Sequence edits to a minibinder against an EAL domain-containing protein

The target was an EAL domain-containing protein from Gammaproteobacteria, possibly represented here by a single domain.

Target sequence: MDYLKIDGQFIRNLSQDPVDLAMVRSINEVAHILGKRTVAEFVESEAIMQQLIDLRVDYAQGFFVGQSVPLKTILQTQRQA

Starting minibinder, 85 residues: MDEILREFRDFLEGMPNGEENARRFIRQLRRATGVEDEDEGEDEVEPLSSGELYEAFKRLLERYKNSPRLMEAFLRFVRRLKRAQ

The two are predicted to dock like this:
Amino acid sequence: MDYLKIDGQFIRNLSQDPVDLAMVRSINEVAHILGKRTVAEFVESEAIMQQLIDLRVDYAQGFFVGQSVPLKTILQTQRQA
Amino acid sequence: MDEILREFRDFLEGMPNGEENARRFIRQLRRATGVEDEDEGEDEVEPLSSGELYEAFKRLLERYKNSPRLMEAFLRFVRRLKRAQ
């Protein structure tokens, strides 16, 4: 499975910049049409992680999450708590 | 194709940060589509001008002109960016 890393510059301001949100949403769509999975870099807050889950980005990576983790797995863990 | 290119030019010219955002957009699209040479990214050339960004996007469209799903996604992408700013 091929992976596409989404530039951290879009992720850092995702919750505050509608242009960055539009870019991540569209880059994710293009990657999925091409059969790739997406990894968001520099995920540093819960708010950004929730937006990435809503956008259906496949993995998140950064200080908040550490190594790459599937976002579906993070949702299941939080919901069980 | 012509509609998508026209929309992209409008984005480049009509947005406060259009050129900068287009530069980031093209870089990400090249990564997603596998067009970019990894060696070229190492020794970088100057940032692409508006004309070079337009031509870079045009080459991506020509490469994928036979993929309606990607062409539609590219159009949606440009329109979404224009609407966001």

The site comprised a largely helical target surface from P18 to L34, together with L4 to D7, Q9, F10 and K36. Its nonpolar residues, including M23, I27 and V30, lay alongside polar R25, S26 and E29. The binder approached mainly through helices 2 and 5.

All structures and effects on binding described here were computed, not measured. Each variant was made from and compared with the best design so far, called the reference. Edited residues always belong to the binder.

Variant 1. M15Y altered a loop residue with no steady target contact, and Q28M replaced a helix 2 glutamine lying against target F10 and I27. The variant ranked better and became the reference. M28 kept both partners, while Y15 stayed off the interface. Methionine plausibly suited this nonpolar patch better than an amide, although neither edit was tested alone.

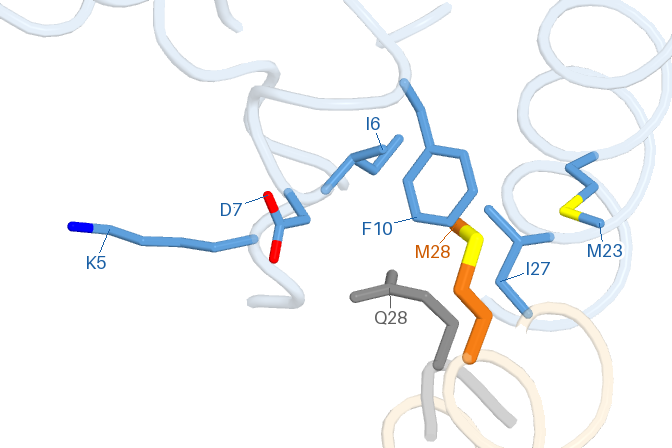
Q28M near target F10, M23 and I27, with the old side chain gray, the new one orange and target residues blue. Only one of the repeated predictions is pictured each time, with dashes for its possible hydrogen bonds; the description keeps to bonds found in a majority of the models.

Variant 2. L29I changed a helix 2 contact with target V30. In helix 5, R69L, R76E and A84E replaced residues that respectively touched target I33, formed a salt bridge with E29, and rested on P18 and V19. The combination scored far below the reference, and no reliable complex was modelled. Repulsion between binder E76 and target E29 was one possible cause.

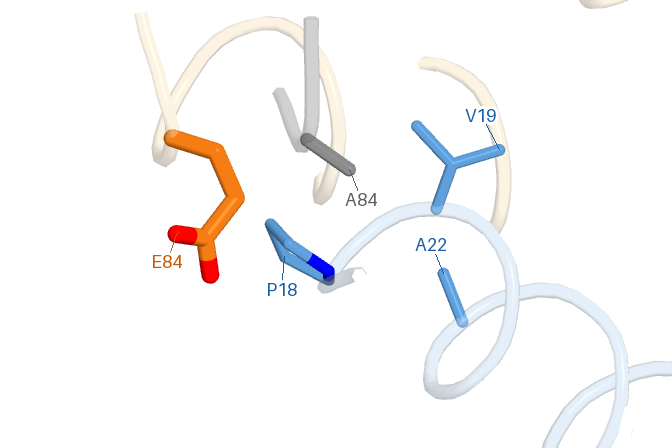
A84E beside target P18, V19 and A22.

Variant 3. N21W, R24I and R31Y in helix 2 accompanied A73E in helix 5. N21 had touched target V19, while R24 had a hydrogen bond to target Q9, a salt bridge to D20 and contacts with F10 and M23. R31 had grazed target L4 and K36, and A73 target V30 and I33. This design ranked far worse. Its placement was uncertain, perhaps owing to added aromatic bulk or a charge near nonpolar residues.

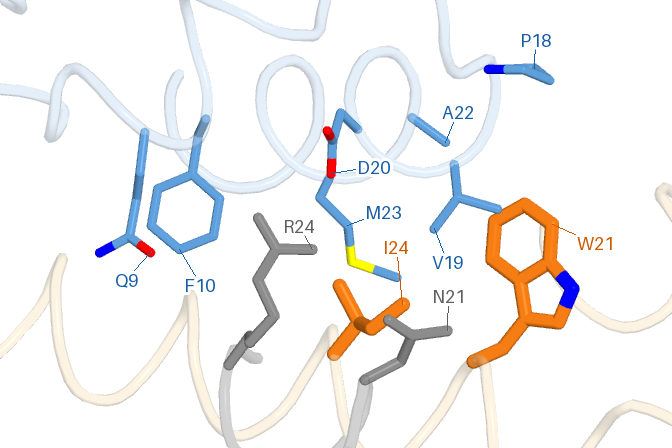
R24I and N21W near target Q9, F10, V19 and D20.

Variant 4. The edits were R24Y, F25H, R69D and A84L. R24 had bonded to target Q9 and D20, F25 had brushed target M23, and R69 and A84 had met target I33 and the P18/V19 pair, respectively. The set was predicted to be very damaging. Without a dependable pose, crowding at position 84 was only a possible explanation.

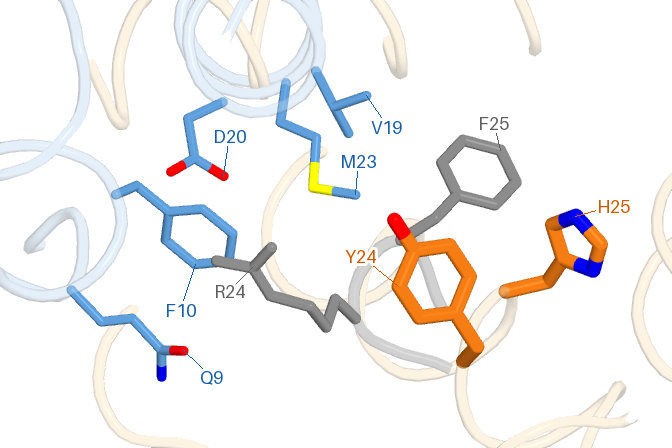
R24Y and F25H laid onto the earlier design's pose, near target F10, D20 and M23.

Variant 5. F25L changed the light contact with target M23. R80F replaced a helix 5 arginine that lay against like-charged target R25, hydrogen-bonded to S26 and formed a salt bridge with E29. The pair scored below the reference. L25 still grazed target M23 and F80 touched target R25, but both polar bonds disappeared, as did binder N21's contact with V19. Those bonds may have outweighed the repulsion between the arginines.

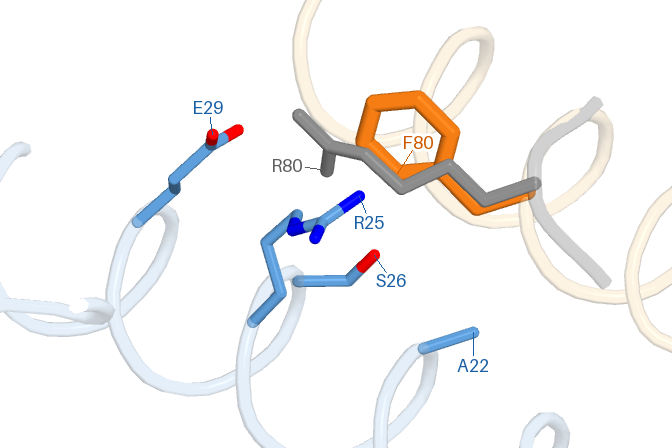
R80F among target A22, R25, S26 and E29.

Variant 6. T33L in helix 2 and L70Y in helix 5 altered two residues touching target L34, the latter also reaching I33. By the model, the variant was far less likely to bind. It could not be placed confidently, possibly because two enlarged side chains competed for limited space.

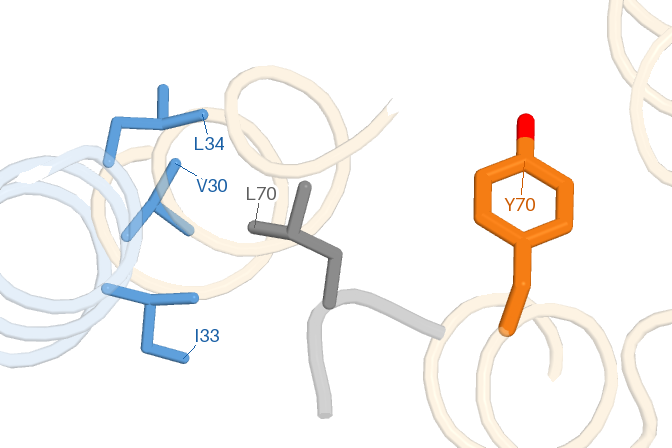
L70Y laid onto the earlier design's pose, beside target V30, I33 and L34.

Variant 7. F11L, off the interface in helix 1, accompanied N21T, R24N and L70M. N21 had contacted target V19; R24, target Q9, F10, D20 and M23; and L70, target I33 and L34. The variant scored above the reference and replaced it. T21 and M70 kept those partners, whereas N24 retained only F10. Binder R27 gained a salt bridge to target D7, and binder F25 and Y64 settled against M23 and L34, respectively. Binder F74 lost target V30, and F77 lost target M23 and I27. The new contacts may have offset these losses, but no single edit could be credited.

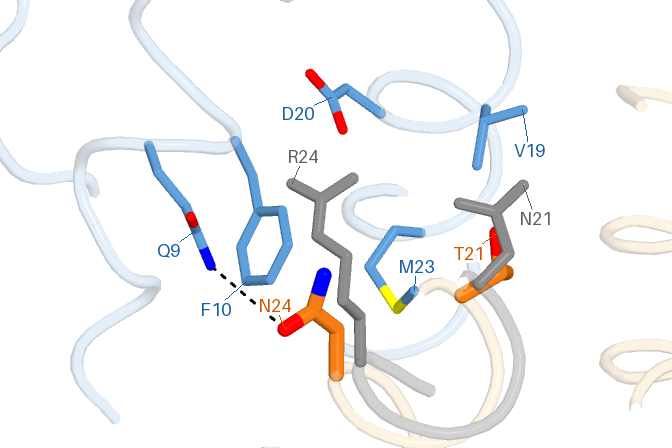
R24N and N21T near target Q9, F10, V19 and D20.

Variant 8. L29F replaced a leucine against target I27 and V30, and R80L replaced the arginine engaging target A22, R25, S26 and E29. The result ranked far worse. F29 retained only V30, L80 retained only A22, and binder A32 lost its backbone hydrogen bond to target K36. Losing the arginine's polar bonds probably contributed, as in variant 5.

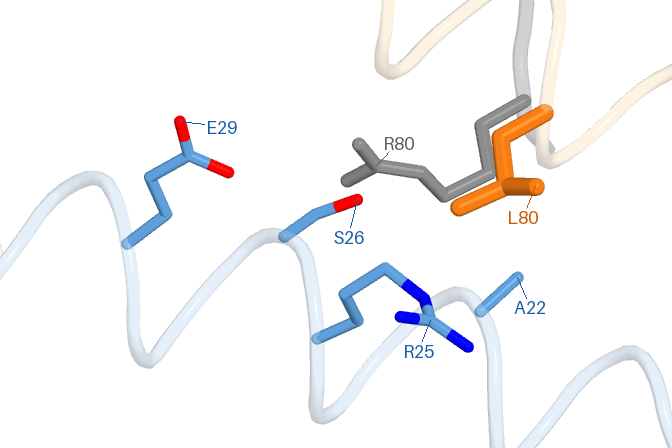
R80L among target A22, R25, S26 and E29.

Variant 9. R30Y in helix 2 and S67N in a loop changed residues lacking steady target contacts. The pair was predicted to be tolerated, ranking about level, and the reference was retained. Neither new side chain engaged the target, which likely explained the unchanged rank.

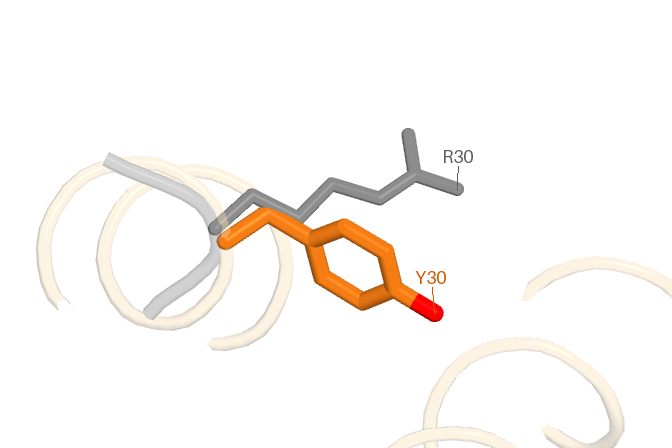
R30Y, with no target residue close enough to be drawn.

Variant 10. L29Y, F77L and A84M were combined. L29 had touched target I27 and V30; F77, in helix 5, target S26, E29 and V30; and A84, target P18 and V19. The design scored far below the reference and gave no trustworthy pose. Changing three side-chain sizes may have spoiled the fit.

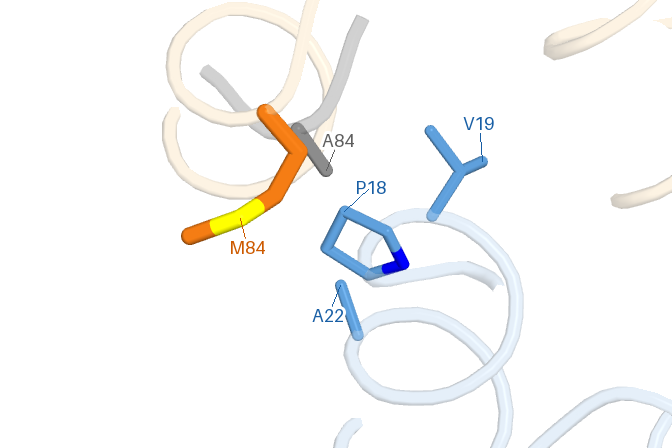
A84M beside target P18, V19 and A22.

Variant 11. T21V and the helix 4 edit Y64Q changed contacts with target V19 and L34, respectively. F77V changed the residue against target S26, E29 and V30, and L81Q the one against A22 and M23. The model made binding far less likely, leaving the new contacts unresolved. Loss of nonpolar surface at positions 64, 77 and 81 was a plausible cause.

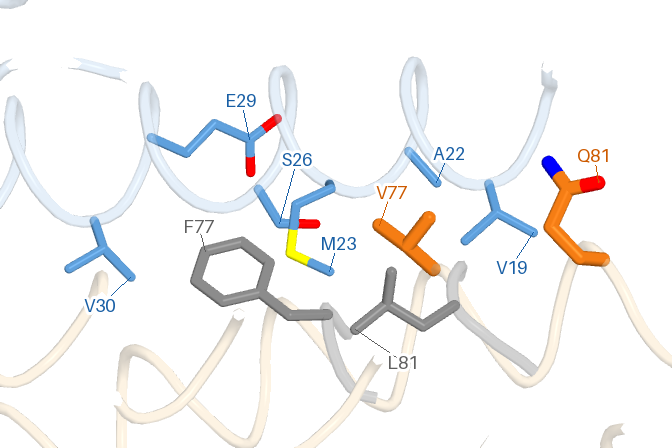
F77V and L81Q laid onto the earlier design's pose, near target A22, M23, S26 and V30.

Variant 12. F25Q, M28F and F77E replaced residues touching, respectively, target M23 and I27; F10 and I27; and S26, E29 and V30. Together they were predicted to be highly damaging. Q25 kept M23, F28 exchanged F10 for L4, and E77 kept only S26. Binder R27 lost target D7, and A32 lost target L4 and K36. Polar groups probably suited this largely nonpolar surface poorly, and E77 may have repelled target E29.

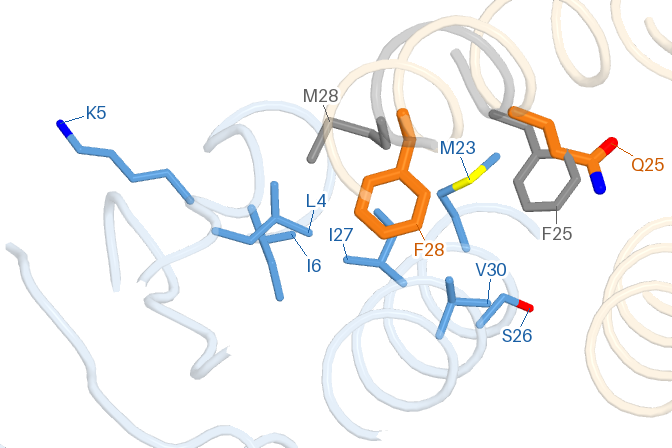
M28F and F25Q near target L4, M23 and I27.

Variant 13. N24L changed the contact with target F10, and A84L that with target P18 and V19. The variant ranked far worse. Both leucines kept those partners, but binder T21 lost target V19, Y64 lost target L34, and A32 moved from target L4 to I27. The local contacts did not explain the result, though bulk at position 84 may have shifted the binder.

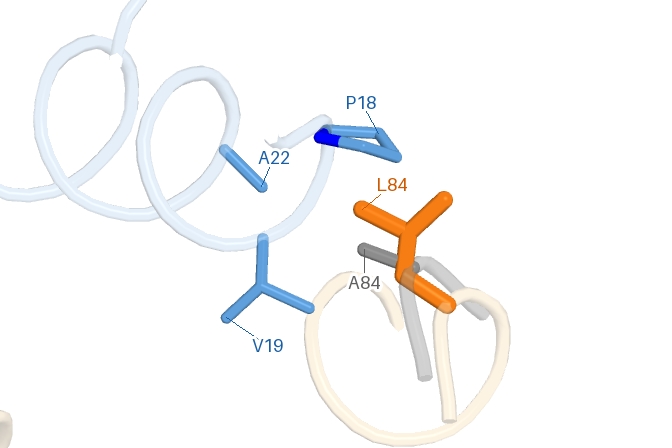
A84L beside target P18, V19 and A22.

Variant 14. F25Y and M28N altered residues covering target F10, M23 and I27, while Y64L altered the contact with target L34 and A84E those with P18 and V19. This set scored far below the reference. No reliable arrangement emerged, perhaps because three edits brought polar groups to nonpolar patches.

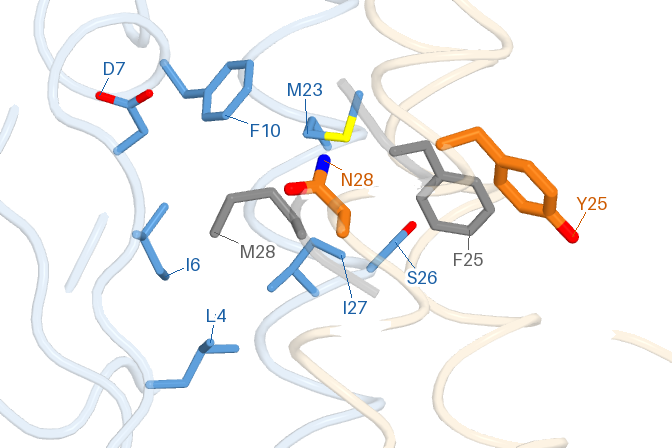
M28N and F25Y laid onto the earlier design's pose, near target F10, M23 and I27.

Variant 15. F25M replaced the ring against target M23 and I27, while P47R in helix 3 and S67N changed residues without steady target contacts. The combination was predicted to be advantageous and became the reference. M25 only grazed M23, and R47 and N67 stayed off the interface. Binder M70 gained target V30, F77 shifted from target E29 and V30 to M23 and I27, and T21 loosened from target V19. Flexible methionine may have allowed this repacking, although an effect of removing a helical proline could not be excluded.

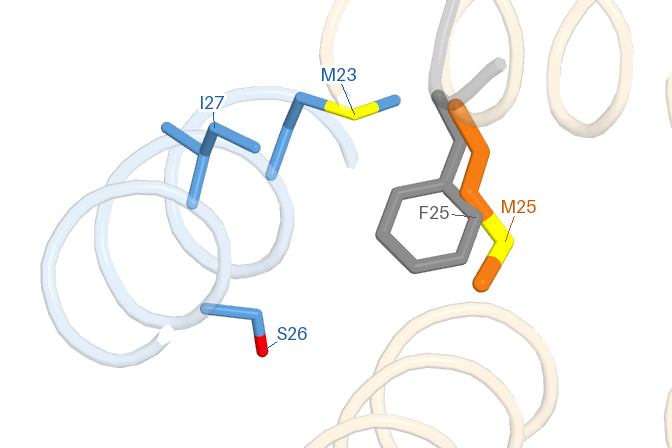
F25M near target M23, S26 and I27.

Variant 16. T21V changed a residue brushing target V19 and M23, while V35M and N66D changed loop residues with no steady target contact. The variant ranked about the same, so the reference stood. V21 rested against V19, apparently to little effect, and neither loop residue engaged the target.

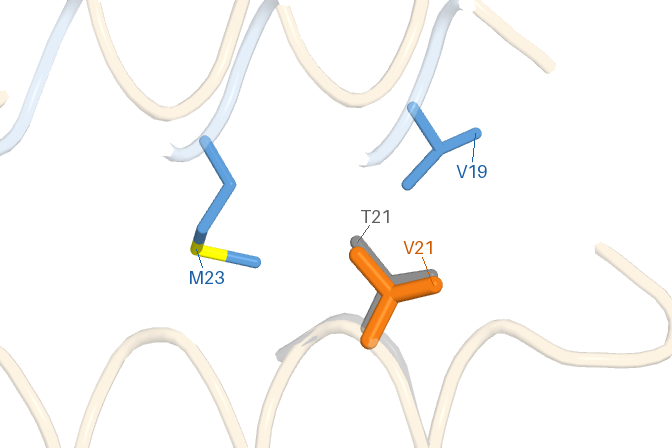
T21V near target V19 and M23.

The best design was variant 15, which ranked far better than the start. It carried F11L, M15Y, N21T, R24N, F25M, Q28M, P47R, S67N and L70M.

Final sequence: MDEILREFRDLLEGYPNGEETARNMIRMLRRATGVEDEDEGEDEVERLSSGELYEAFKRLLERYKNNPRMMEAFLRFVRRLKRAQ

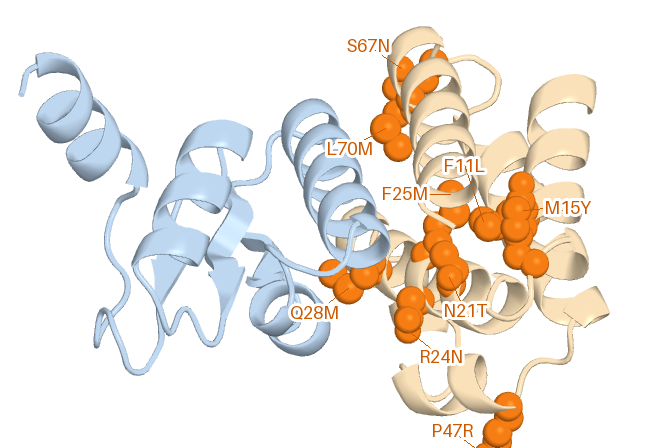
The final complex, with the target pale blue, the binder pale orange and side chains differing from the start as orange spheres.

Because edits were always grouped, preferences at single positions remained inferences. In the confidently modelled final interface, the predictions favored nonpolar coverage: binder M28 on target F10 and I27, L29 on V30, M70 on V30, I33 and L34, aromatic F77 on M23, S26 and I27, L81 on A22 and M23, and Y64 on L34. They also favored small residues, with binder A84 against target P18 and V19 and A32 against L4, its backbone bonded to K36. Around this core, binder R31 paired with target D7, R76 and R80 paired with target E29, and R80 also bonded to S26. The best design had polar asparagine at position 24 and flexible methionine at 25.

The predictions disfavored combinations that enlarged binder A84, replaced L29 or F77, removed R69, R76 or R80, put hydrophobic residues at position 24, or added polar groups to the nonpolar core.